# Fitting a minibinder to the copper chaperone PCu(A)C

This site on PCu(A)C, a copper chaperone from an Ignavibacteria bacterium, posed a mixed chemical problem. Greasy, flexible methionines lay among arginines and lysines, beside a strand with exposed backbone groups. A binder had to cover the nonpolar patches without stranding the polar ones. All structures and outcomes here came from computational prediction, and none was measured in an assay.

Target sequence: MKMKYYLCFLLVISSVIAAQQNKTQATKIEVKDAWIRTSAEGSNSALFFEVVNNSDYPDTLLSAESNLAEVVEVHETFKRENDMMGMRKVNFVVIPPKSTVKFKPRDLHVMLIKLKKDLRQNEKGDATLLFKIAGKIKVNAIVRDMQMMMNK

Starting binder, 93 residues: QESLIRVSAAQLRDLARKADDDDDEEDLLEVLLELAYGLVGKEDEIFVDKKALRPVLKEIRKSGDEEDAEEYFEEFVEEVKEAEEEEEEEEEQ

The two are predicted to dock like this:
Amino acid sequence: MKMKYYLCFLLVISSVIAAQQNKTQATKIEVKDAWIRTSAEGSNSALFFEVVNNSDYPDTLLSAESNLAEVVEVHETFKRENDMMGMRKVNFVVIPPKSTVKFKPRDLHVMLIKLKKDLRQNEKGDATLLFKIAGKIKVNAIVRDMQMMMNK
Amino acid sequence: QESLIRVSAAQLRDLARKADDDDDEEDLLEVLLELAYGLVGKEDEIFVDKKALRPVLKEIRKSGDEEDAEEYFEEFVEEVKEAEEEEEEEEEQ
């Protein structure tokens, strides 16, 4: 009689432990060095940054938002054989545990399609990144000329 | 639509005139692709042959006025559309 109560009690404890483990499953996402290329109203631009995951668990970038443009998408520029250059929309980006994923020219970037206003050197632009686990993270970016163009 | 073409061509001309080495050319080819993205159509992905783009970029750099640059940029957009069609046909083979 008391043995079957122990079995029910053990099952309940297991469920509580599993629920607590889910609550400790968090990521520590930091977004660094955010910048946006200078561009004109009605044109396109791109937002670049680094995503640092300081946790033992992976996270996933799902989308980006910004009032700077009519459409905001995560894109990737890539090279293929025969001197082809491609650009594609990316639906998600995995951020491995204890890693840094760079969003940079000729690579991953947040595309700002049909800008609502001019973006001039040293202005600030805001965006929000949505991560699966970390949730929404606000990004404050500085508007800069393409770094190679500025060196000249 | 007309204002988008003019703005894109003018921006690209300004960037291209400041560029002076091969690494700058690769960045400008990417910017050219970015500017064309919304003009080509509602595709999730676009492709271009870099060898076909370099002459177009050169002509845009050399353009004496904005009307010439707009014409070359429109030709570039058509090249991107043609490359998309060719790539799709090859993949379906």

The binder's short strand paired with the target backbone at Met85 and Met87, while its helix 2 lay across Arg37, Thr77 and Arg106 of the target. Each mutant was built on the best design so far, the incumbent, and compared with it. Mutated positions always belong to the binder.

## Helix 1 and the flanks of the strand

K18Y+E45W changed Lys18, which had no steady target contact, and Glu45, which rested against target Arg88. Predicted binding was judged worse. Tyr18 reached the target's Met146 and Gln147, and Trp45 stayed on Arg88, but binder Gln11 lost its hydrogen bond to target Ser43 and helix 2 shed some packing. The new rings may have unsettled the existing fit.

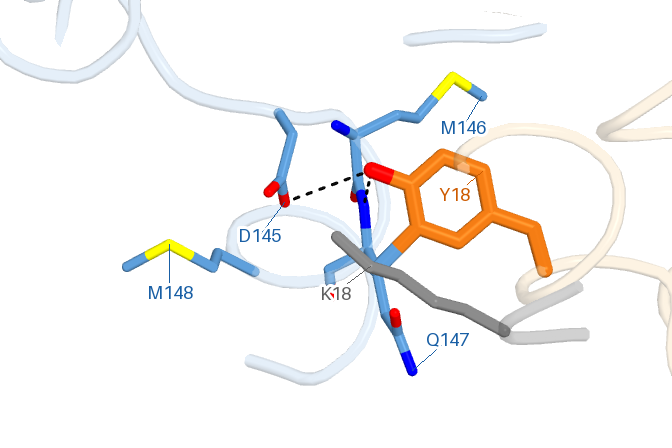
K18Y near target Asp145 to Met148, with the old binder laid onto the new pose (old side chain gray, new orange, target blue). These views use one predicted model apiece and draw its polar contacts as dashes; the text follows the consensus of the predictions, so the two can differ.

In Y37R+K50M, the original Tyr37 had hydrogen-bonded to target Glu73 and packed on His75 and Ile113, while Lys50 had bonded to the backbone of target Asp83, close to the like-charged Lys79. What followed was a predicted impairment. Met50 kept the backbone bond and broadened its packing, but Arg37 of the binder retained only His75. Losing the tyrosine's fit seemed the likelier cause.

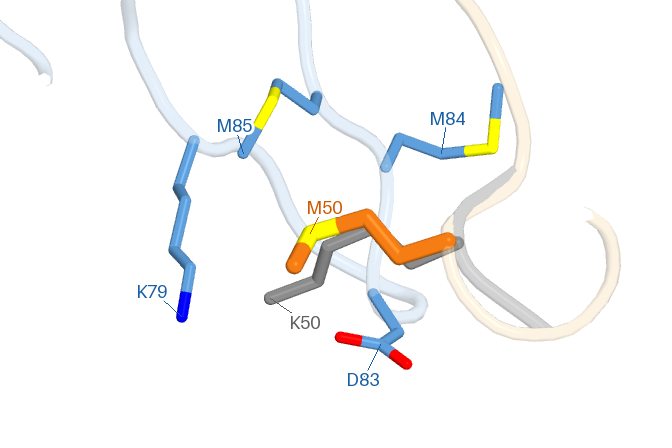
K50M beside target Lys79, Asp83, Met84 and Met85.

K18D+E87Q altered the unengaged Lys18 and Glu87, which only grazed target Met84. Predicted affinity held steady. Asp18 brushed target Met149, and Gln87 stayed at the margin. Charge probably mattered little so far out on the rim.

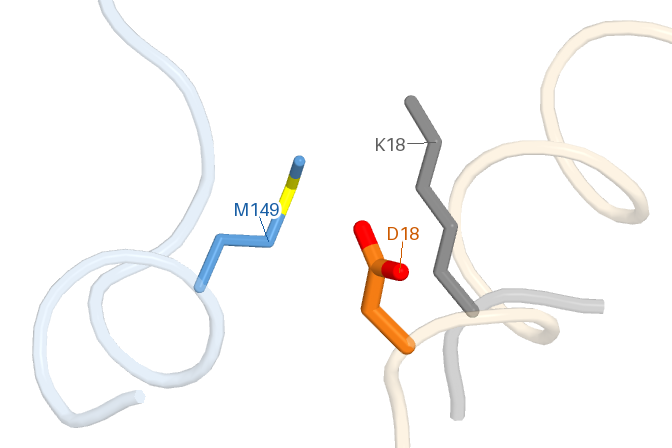
K18D beside target Met149.

## Helix 2 and its neighbours

E30W+F47Y replaced Glu30, which hydrogen-bonded to target Thr77 and the Arg106 backbone, and Phe47, which packed on target Phe78, Arg80 and Gly86. Modelled binding improved greatly, and this mutant became the incumbent.

Trp30 spread across the target's Thr77, Lys79, Met85, Gly86, Met87 and Arg106. A broad indole suits methionines and the hydrocarbon stems of basic side chains, which plausibly outweighed the lost hydrogen bonds. Tyr47 traded Gly86 for Met84, and binder Asp23 gained a salt bridge to target Arg106. Trp30 made the more conspicuous change, though the pair shared the credit.

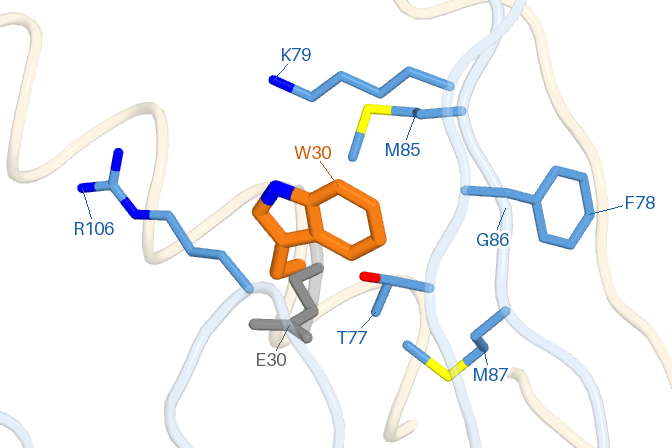
E30W among target Thr77, Lys79, Met85, Met87 and Arg106.

L4M+S8H changed the residues flanking target Ser43, where Leu4 packed and Ser8 hydrogen-bonded. With both in the binder, predicted affinity held. His8 preserved the bond and added packing, while Met4 merely skimmed target Gly42. This end of helix 1 appeared tolerant.

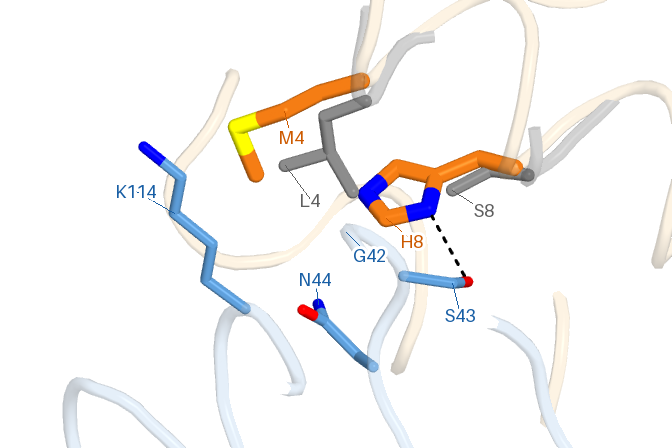
S8H and L4M near target Gly42, Ser43 and Asn44.

A19E+D24E involved Ala19, lightly touching target Met148, and Asp24, which packed on that methionine and formed a salt bridge with target Lys152. The mutant's computed binding was judged worse. Glu19 found no steady partner, Glu24 only grazed target Gln147, and binder Asp20 also lost Lys152. The longer acids apparently fitted the target's tail less well.

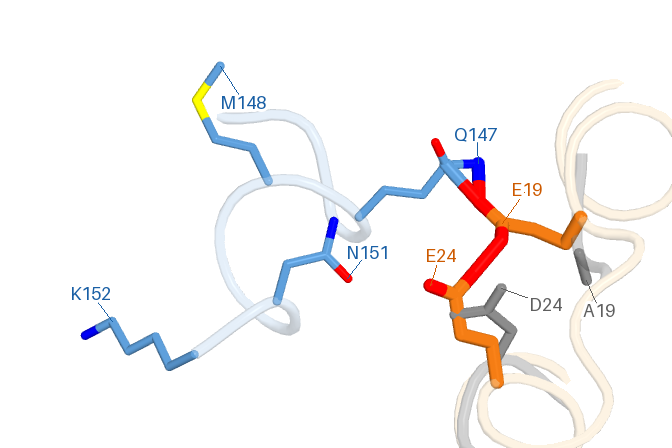
D24E and A19E near target Gln147, Met148 and Lys152.

L33W+E34D came next. Leu33 had packed on target Met85 through Met87; Glu34 had formed a salt bridge with target Arg37, bonded through backbone to Asn44, and packed on Met87 and Met111. The predicted consequence was weaker binding. Trp33 bonded to the Met85 backbone, while Asp34 turned to target His75 and His109 and left Arg37. Losing that charge pairing may have cost more than the new bonds supplied.

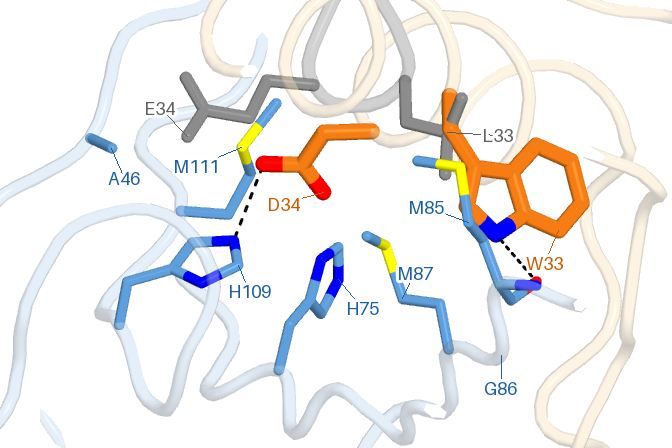
E34D and L33W near target His75, Met85, Met87 and His109.

V31A+E34D shortened the same glutamate along with Val31, which packed on target Arg37. Under these mutations, predicted affinity went down sharply. This time Asp34 kept the glutamate's contacts, salt bridge included, but Ala31 left Arg37 and barely reached target Met146. That pointed to the valine's packing, although contacts with the target's tail also shifted, and Asp34 may have contributed by fitting less comfortably.

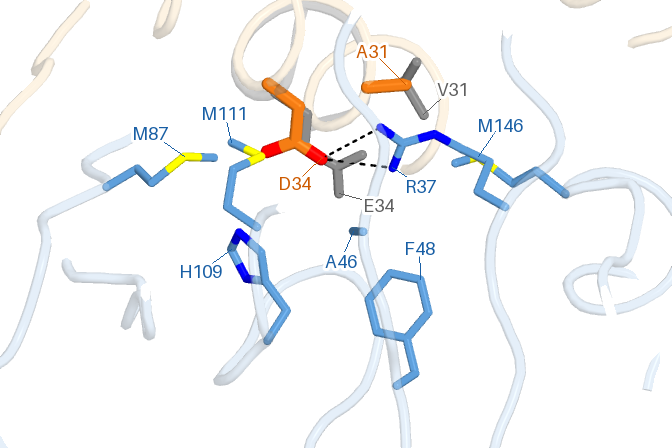
E34D and V31A near target Arg37, Met87, Met111 and Met146.

D24F+Y37K removed Asp24 from the target's Met148 and Lys152, and Tyr37 from its Asn44, Glu73, His75, Met111 and Ile113. Relative to the incumbent, modelled binding deteriorated badly. Phe24 packed on target Gln147 and Met150, while Lys37 touched only His75 and Met87. Like arginine earlier, lysine made no salt bridge with Glu73, suggesting that positive charge could not replace the ring and hydroxyl. The lost Lys152 pairing may have added to the cost.

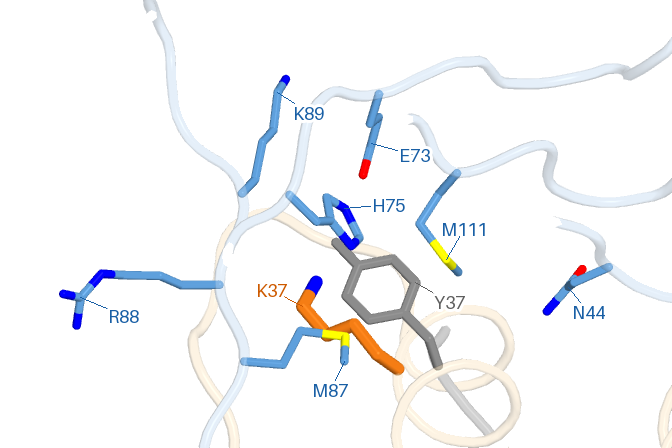
Y37K near target Asn44, Glu73, His75 and Met87.

## Along helix 1

Q1D+L15F changed the free terminal Gln1 and Leu15, which packed on target Met149. With these in place, predicted affinity fell. Asp1 stayed unengaged, and Phe15 settled on target Arg37. The binder lost contacts with the target's Met148, Met149 and Lys152, so the ring may have disturbed how that tail lay.

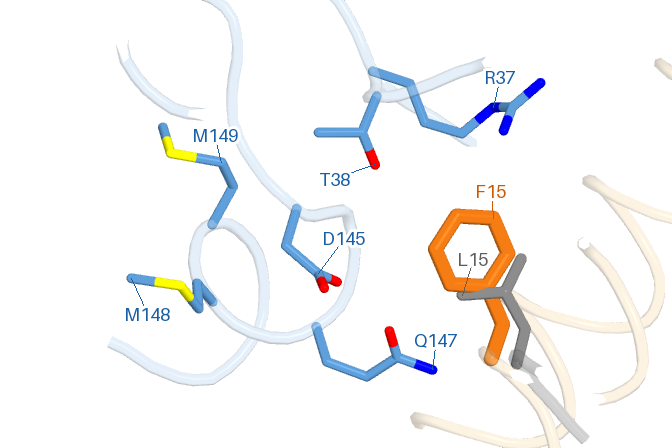
L15F near target Arg37, Thr38, Met148 and Met149.

L4V+Q11Y replaced Leu4, on target Ser43, and Gln11, which hydrogen-bonded to the target's Ser39, Ser43 and Ala40 backbone. Predicted binding was judged better, making this the incumbent. Tyr11 hydrogen-bonded to target Arg37 and Thr38 and packed on Thr38 and Ser39, while binder Lys18 gained a salt bridge to target Asp145. Val4 hardly touched target Gly42. The likelier contributor was therefore tyrosine, which offered this polar loop both a flat face and a hydroxyl.

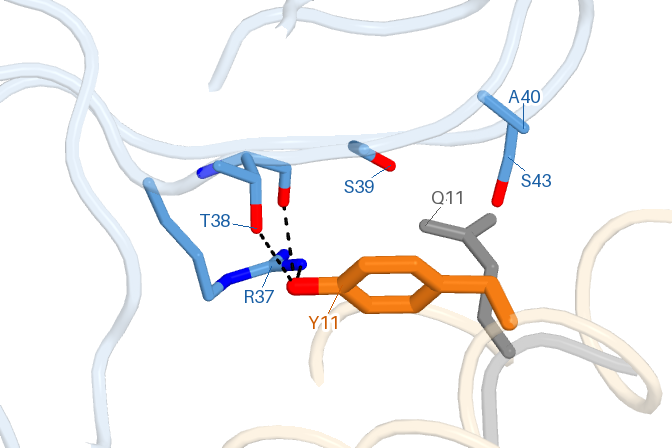
Q11Y beside target Arg37, Thr38, Ser39, Ala40 and Ser43.

## The strand and the end of helix 2

Y47W+K50H altered Tyr47, on target Phe78, Arg80 and Met84, and Lys50, on target Asp83 and Met85. No net effect on binding was predicted. Trp47 kept Phe78 and Met84, and His50 reproduced the lysine's contacts. The hydrogen bond at position 50 ran between backbones, which probably explained its indifference to the side chain.

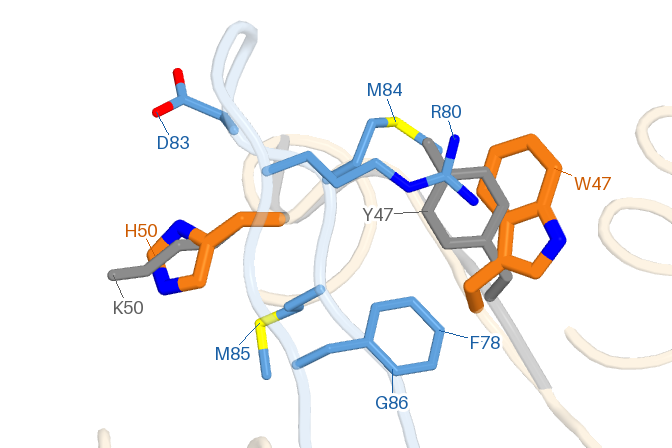
Y47W and K50H near target Phe78, Arg80, Asp83, Met84 and Met85.

E34V+Y37F changed Glu34, the partner of target Arg37, and Tyr37, now hydrogen-bonded to target Glu73 and His75. Predicted affinity went down steeply. The model gave no reliable arrangement of the complex, so new contacts could not be read. Removing the carboxylate and hydroxyl together may have left the target's polar groups unsatisfied, but the two effects could not be separated.

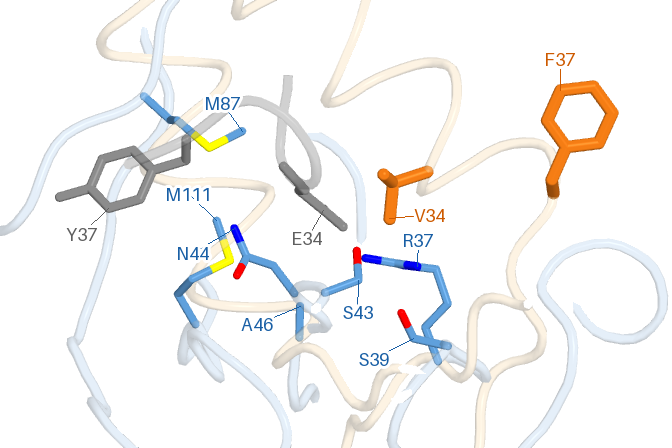
Y37F and E34V laid onto the earlier design's pose, near target Arg37, Asn44, Met87 and Met111.

L33F+Y37G enlarged Leu33, by now touching only target Met85, and removed the Tyr37 side chain from the target's Glu73, His75, Met111 and Ile113. Computed binding fell far below the incumbent's. Phe33 packed more widely, from target Thr77 to Met87, but Gly37 scarcely touched Met87, and binder Asp23 lost target Arg106. Extra packing nearby apparently could not offset the emptied tyrosine site.

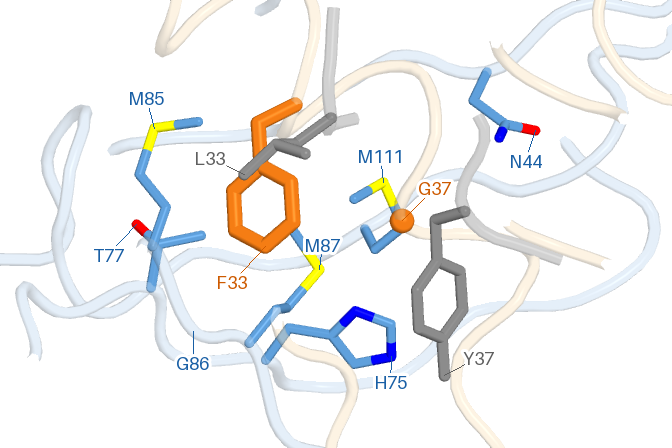
Y37G and L33F near target His75, Thr77, Met85, Met87 and Met111.

E45H+Y47R changed Glu45, against target Phe78 and Arg88, and Tyr47, against target Phe78, Arg80 and Met84. With both introduced, predicted affinity held. His45 stayed on Arg88, and Arg47 kept the tyrosine's packing despite the like charge of Arg80. Position 47 thus seemed not to need a ring, which indirectly favored Trp30 as the source of the earlier gain.

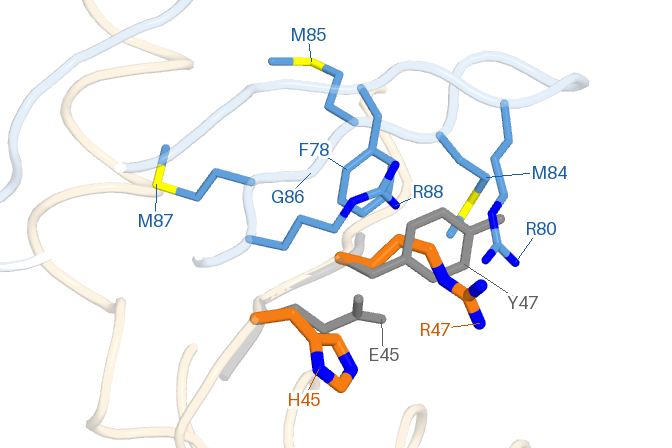
Y47R and E45H near target Phe78, Arg80, Met84 and Arg88.

L35M+D49S involved Leu35, loosely beside the target's Arg37, Ser39, Ser43 and Asn44, and Asp49, packed on target Met84. Predicted binding was judged equivalent. Met35 remained just as loose, and Ser49 only brushed target Asn82 through Met84. Binder Tyr11 exchanged its hydrogen bond to target Arg37 for packing, so that bond seemed dispensable.

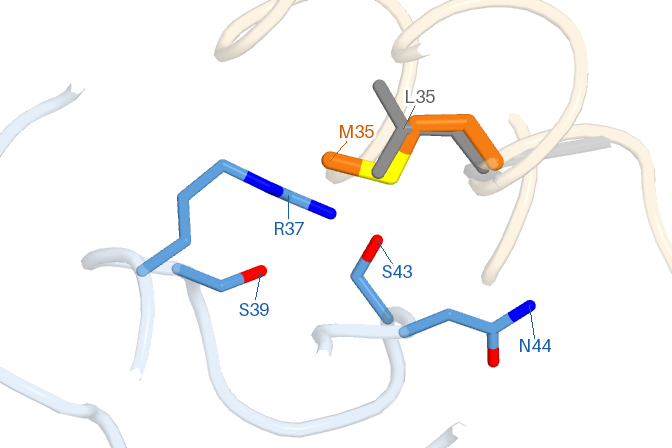
L35M near target Arg37, Ser39, Ser43 and Asn44.

W30E+E34M took Trp30 off the target's Met85 and Lys79 and replaced Glu34, the salt-bridge partner of target Arg37. The modelled result was impaired binding. Glu30 took over that salt bridge and regained its bonds to target Thr77 and Arg106, while Met34 packed on target Arg37, Met87 and Met111. Binder Asp23 lost Arg106. With Arg37 still paired, the missing indole was a plausible cause, though Met34 was not tested alone.

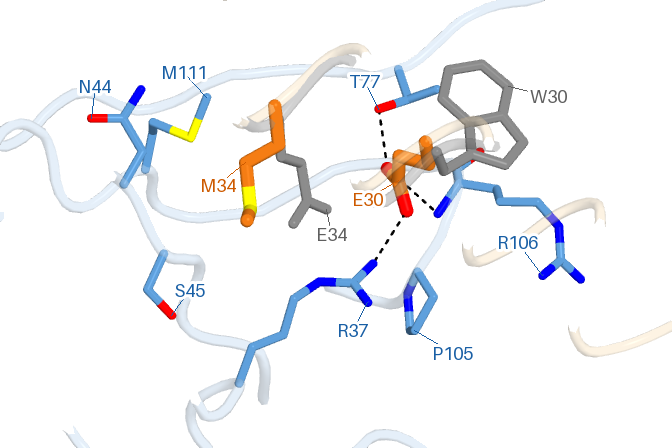
W30E and E34M near target Arg37, Asn44, Thr77, Arg106 and Met111.

## The whole interface

The best design carried L4V+Q11Y+E30W+F47Y. It was predicted to bind far better than the start, with a confidently modelled interface.

Final binder: QESVIRVSAAYLRDLARKADDDDDEEDLLWVLLELAYGLVGKEDEIYVDKKALRPVLKEIRKSGDEEDAEEYFEEFVEEVKEAEEEEEEEEEQ

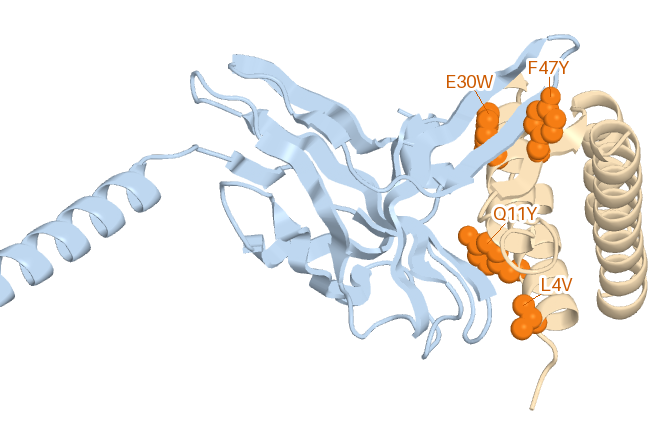
The final complex, with the target pale blue, the binder pale orange and side chains differing from the start as orange spheres.

Because mutations came in pairs, each position's role remained an inference. The predictions favored a broad aromatic, tryptophan, at binder position 30 over the target's Met85 and Met87, and tyrosine at 11 against its Thr38 and Ser39. They favored keeping Val31 and Glu34 to give target Arg37 both packing and a countercharge, and keeping Tyr37 to engage target Glu73, His75 and Ile113. Acids at binder positions 23, 26 and 27 complemented the target's Arg106 and Lys79.

The binder's strand and Lys50 held the target largely through backbone bonds, and positions 45, 47, 49 and 50 each accepted some substitution, as did 4, 8 and 35. The predictions disfavored mutants that replaced Tyr37, shrank Val31, shortened or neutralized Glu34, changed Asp24, or put rings at 15, 18 or 33. Overall, they favored aromatic coverage of the target's exposed surface with its polar partnerships left intact.